Engineer: What is the target?

Analyst: A cAMP-binding domain from Bacteroidota, of the kind found in CRP and in regulatory subunits of cAMP-dependent protein kinases.

Engineer: The target sequence is: MQKFIDHIKRYVVLNETETQFLISKVNVLTVKKKEFLLQEGNVCKANYFVEEGLLRMFFINEKGVEQITQFALENWWLSDYMSFTKQLNAQFCIQAVEQSEVIAIPYYIQDELFEKLPQLEKYFRMVMQRAYAASQMRFKYFYDYSKEENYRQFVSLFPEFVQRIPQYMLASYLGLTPEYLSELRKKN

The starting binder, a nanobody numbered sequentially along its chain, is: QVQLQESGGGLVQAGGSLRLSCAASGNITSKDVMGWYRQAPGKEREFVASINYGGDANYADSVKGRFTISRDNAKNTVYLQMNSLKPEDTAVYYCAVTTPLSDRLWDITTYWGQGTQVTVSS

Predicted complex (target, then binder):
Amino acid sequence: MQKFIDHIKRYVVLNETETQFLISKVNVLTVKKKEFLLQEGNVCKANYFVEEGLLRMFFINEKGVEQITQFALENWWLSDYMSFTKQLNAQFCIQAVEQSEVIAIPYYIQDELFEKLPQLEKYFRMVMQRAYAASQMRFKYFYDYSKEENYRQFVSLFPEFVQRIPQYMLASYLGLTPEYLSELRKKN
Amino acid sequence: QVQLQESGGGLVQAGGSLRLSCAASGNITSKDVMGWYRQAPGKEREFVASINYGGDANYADSVKGRFTISRDNAKNTVYLQMNSLKPEDTAVYYCAVTTPLSDRLWDITTYWGQGTQVTVSS
Repeated sequence: MQKFIDHIKRYVVLNETETQFLISKVNVLTVKKKEFLLQEGNVCKANYFVEEGLLRMFFINEKGVEQITQFALENWWLSDYMSFTKQLNAQFCIQAVEQSEVIAIPYYIQDELFEKLPQLEKYFRMVMQRAYAASQMRFKYFYDYSKEENYRQFVSLFPEFVQRIPQYMLASYLGLTPEYLSELRKKN
Repeated sequence: QVQLQESGGGLVQAGGSLRLSCAASGNITSKDVMGWYRQAPGKEREFVASINYGGDANYADSVKGRFTISRDNAKNTVYLQMNSLKPEDTAVYYCAVTTPLSDRLWDITTYWGQGTQVTVSS
């Protein structure tokens, strides 16, 4: 839980009593490689923080192919947020890419959590504002650049991430076929 | 904060060469991507070249083979060697540094220099 607590402390103050209260309200999960935290059609009952490992979020498109929309590494949050906030059926799957340790904040404890620790509203506001801005930037790059240019910019910006994930997943995330990604890698 | 200072612009005849420099100061790390953009009068700013800390370079198609980007990591300085210049290369050239932040993909910030004028006469 050290990364989880430290990440929150980047934005807000938690004293020891508040920290112990928070720890008592969240769940620590160990998920094995390929294990699902959420399957499409089920309700997303928690918001997940990655303490260690790697998660992916994806849906099955109309051709029956997995389309990856997000990843989460250490210190990142991941959920199907429409499903989580509204408690409606999920549109996405969340799956461990490798064995992972995640912190789950159940939907049902949020009212108590924010009542007792109102500074957590600031924390989540700031985290979600950064997540939204990042989504806007990803969209802008998608429209401003060709697929080849976008791939090269992505590798230039996130080289360590590129090395950590399977290449077929990177292809899905960037809107490329695995074959085309392989061709782009060879030109370098 | 990152501050950028361009230099090396000027007037040159078609076929000539110029070398642009951009010194970056402030919080520069090995994650920063440095590059050049340009804006001709009445046109949108366009990408020219970029280079990461490891030396991987990217170029716009219009400048490939004529321009070379390089960086000195010890001095936090990026260079653009511009050869075989054409009147179409006339623009204000802007240095840029793009900083990825740590909490998610695409959490990035771009810092811009004030620009340096390059004019290529026929």

Where does it sit?

Analyst: On a mostly helical surface that includes the target's Arg130 to Phe161, along with Trp76 and Tyr173. All structures and binding effects here are computed, and nothing is measured. Each candidate is compared with the template, the best design so far.

Engineer: What does W106E do? The binder's Trp106, in CDR3, lies against the target's Ala134, Arg138, Tyr141, Phe154 and Phe158 and hydrogen-bonds to Tyr173.

Analyst: Predicted affinity decreases sharply, and the calculation cannot place the binder reliably. A small, charged side chain probably cannot stand in for a large ring among these aromatics.

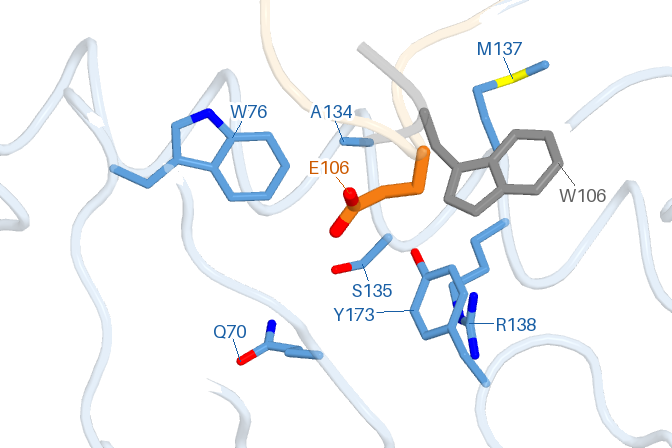
W106E near the target's Ala134, Arg138 and Tyr173, with the old side chain gray, the new one orange and target residues blue. In every panel, a dashed line is a polar contact in that particular model; only those that persist from model to model count as bonds in the text.

Engineer: And N58I? Asn58, in CDR2, rests against the target's Arg152.

Analyst: Computed binding goes up, making this the template. Ile58 still touches Arg152, perhaps suiting its hydrocarbon stem, but a few CDR3 contacts disappear, so the contacts leave the gain unexplained.

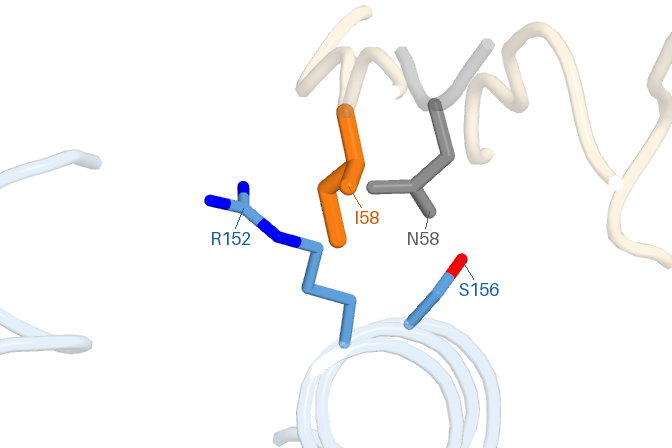
N58I beside the target's Arg152 and Ser156.

Engineer: What about S50L? Ser50, also in CDR2, only grazes the target's Ser156.

Analyst: Predicted affinity is essentially unchanged, so the template keeps serine. Leucine reaches the target's Gln153, apparently to little benefit here.

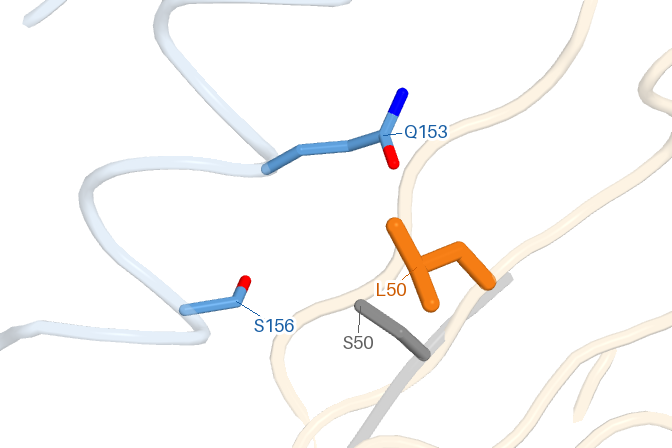
S50L with the target's Gln153 and Ser156.

Engineer: Take S50L+T98I+L105P. Besides Ser50, it replaces CDR3's Thr98, which touches the target's Leu157, and Leu105, which meets Trp76, Phe154, Phe158, Phe161 and Tyr173.

Analyst: The calculation favors this candidate, and all three replacements carry forward. Leu50 contacts Gln153 and Ser156, Ile98 stays on Leu157, and Pro105 keeps its aromatic neighbors except Tyr173. Added nonpolar surface or a stiffer loop may help, but no single replacement can take the credit.

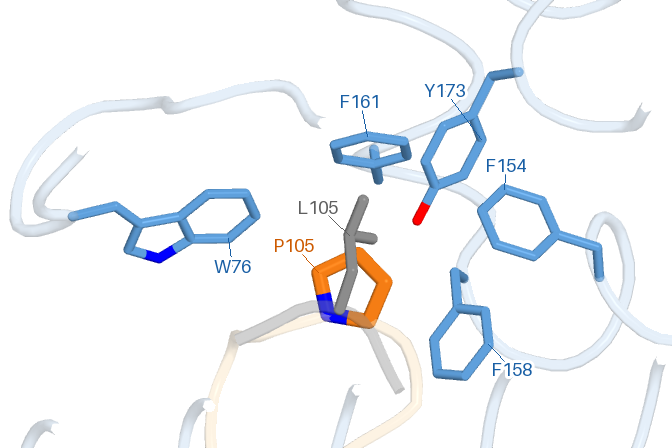
L105P among the target's Trp76, Phe154, Phe158, Phe161 and Tyr173.

Engineer: How about Y59V+T109Y? Tyr59 in CDR2 brushes the target's Arg152, and Thr109 in CDR3 has no lasting contact.

Analyst: This candidate is predicted to bind more tightly and becomes the template. Neither new residue holds on to the target, so the effect may be indirect. The binder's Leu50 now reaches Leu157, Ile58 reaches Val155, and framework Phe47 gains a backbone hydrogen bond with Glu149. The two replacements' contributions cannot be separated.

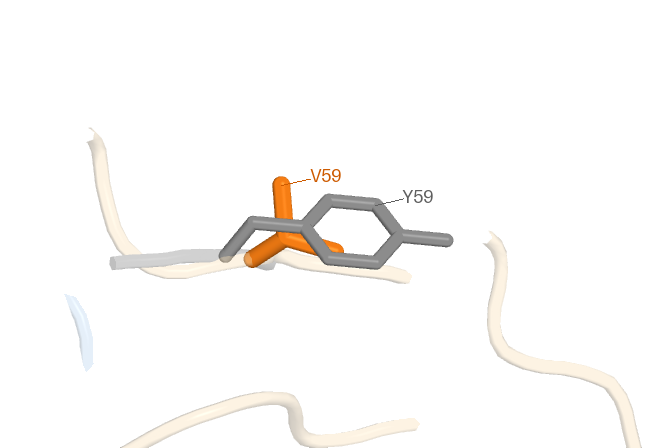
Y59V, with no target residue near enough to be drawn.

Engineer: What happens with L50S? Leu50 now spans the target's Gln153, Ser156 and Leu157.

Analyst: Computed binding goes down steeply. Serine only skims Gln153, and the binder's Phe47 loses contact with Arg152 and Gln153. Leucine made little difference when first introduced, so its value seems to depend on the replacements made since.

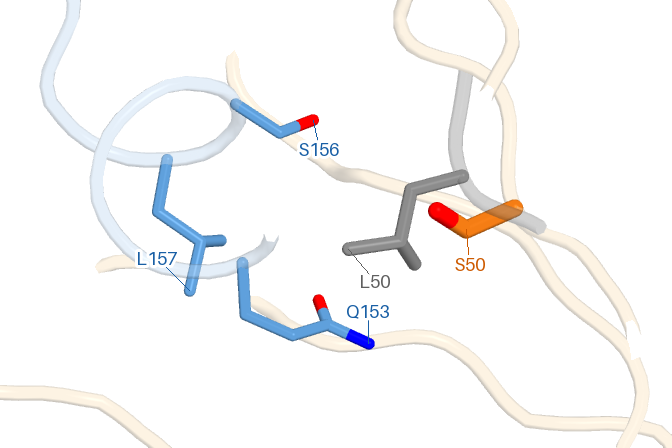
L50S facing the target's Gln153, Ser156 and Leu157.

Engineer: And I98L, where the binder's isoleucine leans on the target's Leu157?

Analyst: It is strongly disfavored by the calculation. Leu98 still touches Leu157, but the binder's Leu50 no longer does, and Trp106 loses Phe158. Branching near the backbone, as in isoleucine and the original threonine, may help position the neighbors.

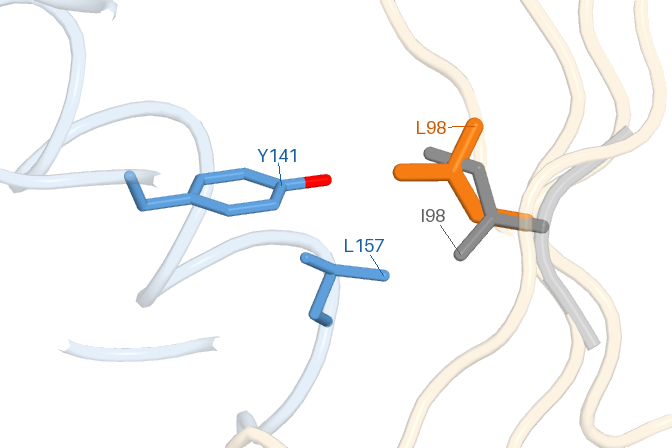
I98L near the target's Tyr141 and Leu157.

Engineer: What does L50Q do to leucine's contacts with the target's Gln153, Ser156 and Leu157?

Analyst: The candidate is predicted to bind far more weakly. Glutamine hydrogen-bonds to Ser156 but gives up the packing, and that bond seemingly cannot repay the lost nonpolar contact.

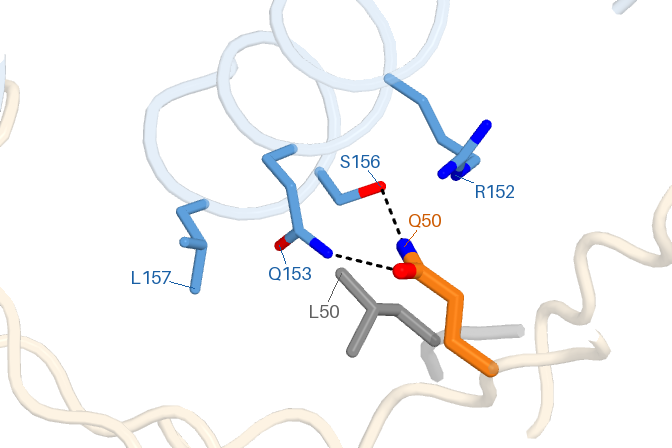
L50Q with the target's Gln153, Ser156 and Leu157.

Engineer: Consider I108Q. Ile108, in CDR3, sits against the target's Met137, Tyr141 and Phe158.

Analyst: Predicted affinity decreases by a wide margin. Gln108 retains only Tyr141, and its polar amide is probably a poor match for this greasy patch.

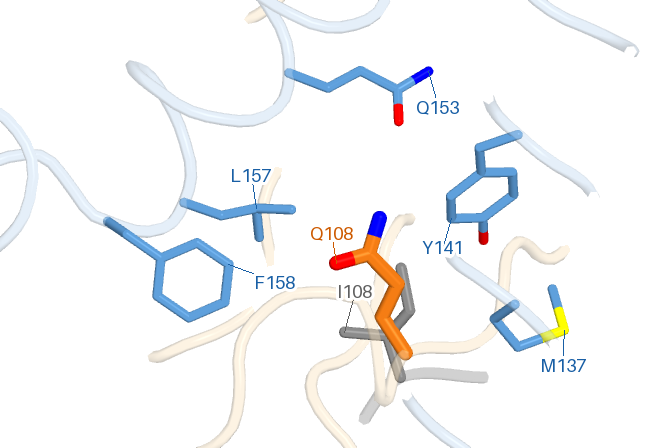
I108Q beside the target's Met137, Tyr141 and Phe158.

Engineer: How does R104Q fare? Arg104, in CDR3, lies across the target's Ala131 and Ala134.

Analyst: Computed binding goes down. Glutamine keeps both alanines and adds Trp76, so the contacts offer no explanation. Arginine's length or charge may matter.

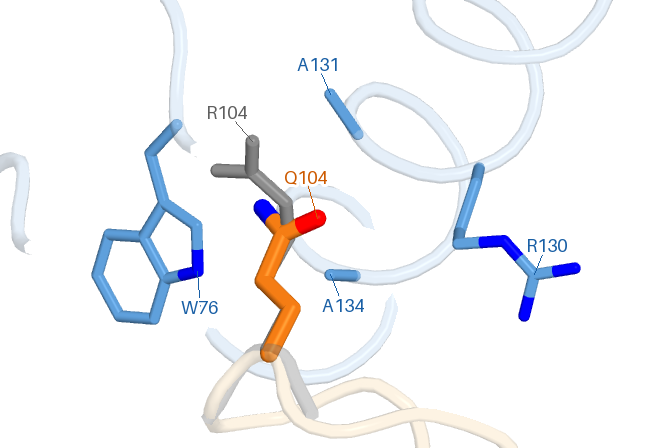
R104Q near the target's Trp76, Ala131 and Ala134.

Engineer: And L50K, putting lysine where leucine covers the target's Gln153, Ser156 and Leu157?

Analyst: The calculation disfavors it heavily. Lysine makes only glancing contact with Gln153 and Ser156, and the backbone bond from the binder's Phe47 to Glu149 disappears. Like serine and glutamine, it probably lacks the compact nonpolar bulk this template needs there.

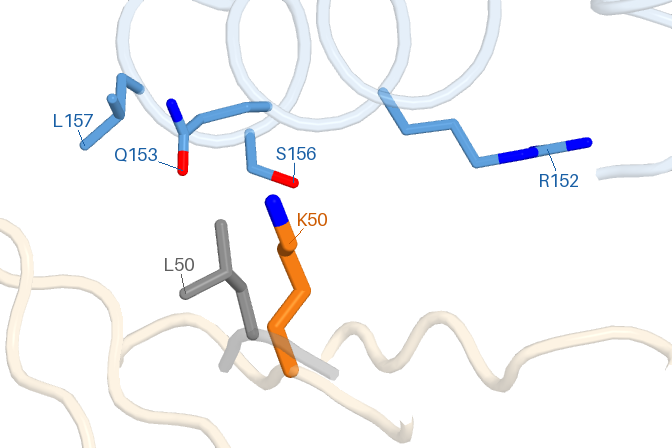
L50K by the target's Arg152, Gln153, Ser156 and Leu157.

Engineer: What about L101G? Leu101, in CDR3, hardly reaches the target's Arg130.

Analyst: This one is predicted to bind more weakly, although Gly101 forms a backbone hydrogen bond with Arg130. Glycine may leave the loop too flexible, a cost that contacts would not reveal.

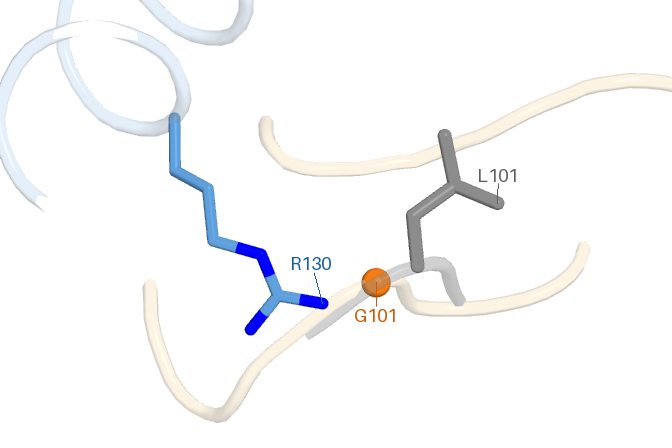
L101G next to the target's Arg130.

Engineer: Take D107W. Asp107, in CDR3, touches the target's Arg130 and Ala134 and forms a salt bridge with that arginine.

Analyst: There is a large decrease in predicted affinity. Tryptophan rests on Arg130 and Ala133, but the salt bridge is gone, and the binder's Leu50 slips off Ser156 and Leu157. Both the lost charge and the added bulk may be responsible.

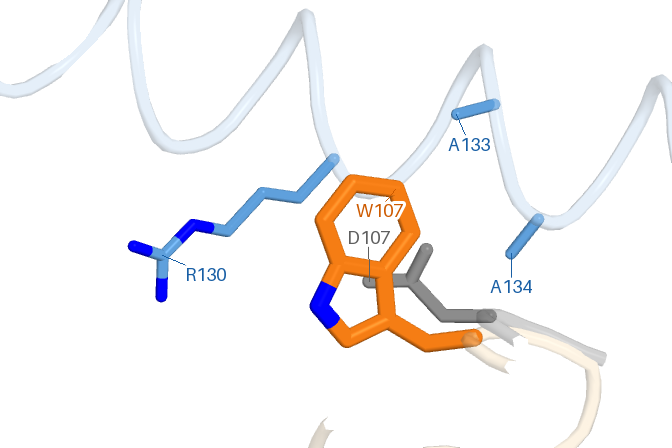
D107W with the target's Arg130, Ala133 and Ala134.

Engineer: And V33L+R104T? Val33, in CDR1, touches the target's Leu157, while Arg104 covers Ala131 and Ala134.

Analyst: Computed binding goes down a long way. Leu33 spreads over Gln153, Ser156 and Leu157, possibly crowding the binder's Leu50, while Thr104 makes only faint contacts. Phe47 also loses its bond to Glu149. Either replacement, or both, could be the cause.

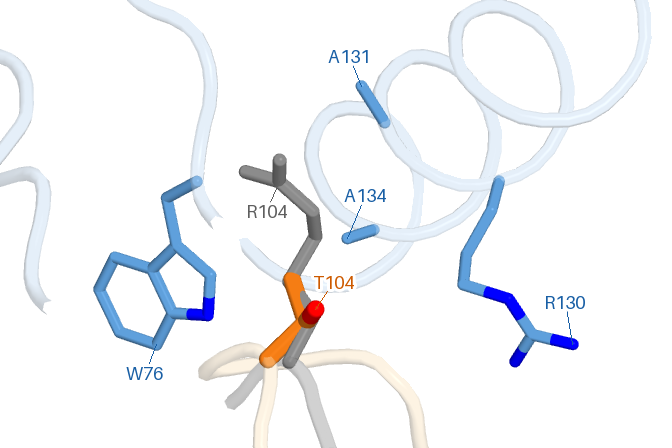
R104T near the target's Trp76, Arg130, Ala131 and Ala134.

Engineer: What does I58N do? Ile58 now contacts the target's Arg152, Val155 and Ser156.

Analyst: Predicted affinity increases, and this becomes the template. Asn58 keeps Arg152 and hydrogen-bonds to Ser156, while the binder's framework gains contacts: Tyr37 with Gln153, Asp61 with Glu148 and Lys64 with Lys187. The opposite replacement was favored earlier, so the intervening changes have probably put asparagine within reach of a bond it originally lacked.

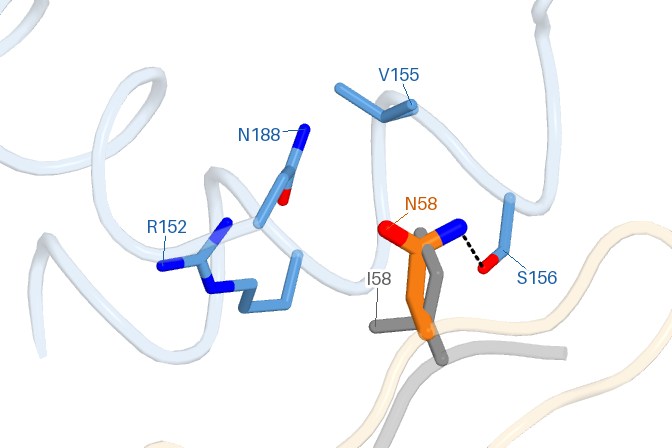
I58N among the target's Arg152, Val155, Ser156 and Asn188.

Engineer: Which design comes out best overall?

Analyst: That one, which carries S50L+Y59V+T98I+L105P+T109Y relative to the start. It is predicted to bind far more tightly, with a confidently modelled interface.

Its sequence is: QVQLQESGGGLVQAGGSLRLSCAASGNITSKDVMGWYRQAPGKEREFVALINYGGDANVADSVKGRFTISRDNAKNTVYLQMNSLKPEDTAVYYCAVITPLSDRPWDIYTYWGQGTQVTVSS

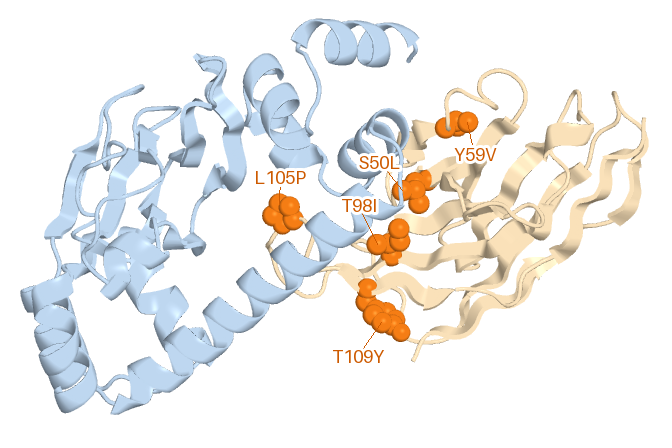
The final complex, with the target pale blue, the binder pale orange and side chains that differ from the start as orange spheres.

Engineer: So what does this target want from a binder?

Analyst: The predictions favor nonpolar CDR3 side chains against its aromatic surface: Trp106 among the target's Tyr141, Phe154 and Phe158, and Ile108 against Met137. Pro105, though never tested alone, fits beside Trp76 and Phe161. At the edge, they favor the binder's Asp107 paired with Arg130, arginine at 104 and leucine over glycine at 101.

Around the target's Gln153, Ser156 and Leu157, they favor the binder's Leu50 and Ile98, with Asn58 supplying a hydrogen bond once the other replacements are present. They disfavor polar or charged side chains at 50, 106 and 108, tryptophan at 107 and even leucine at 98. Preferences at 50 and 58 shift with the template, so a replacement is worth revisiting after other positions change.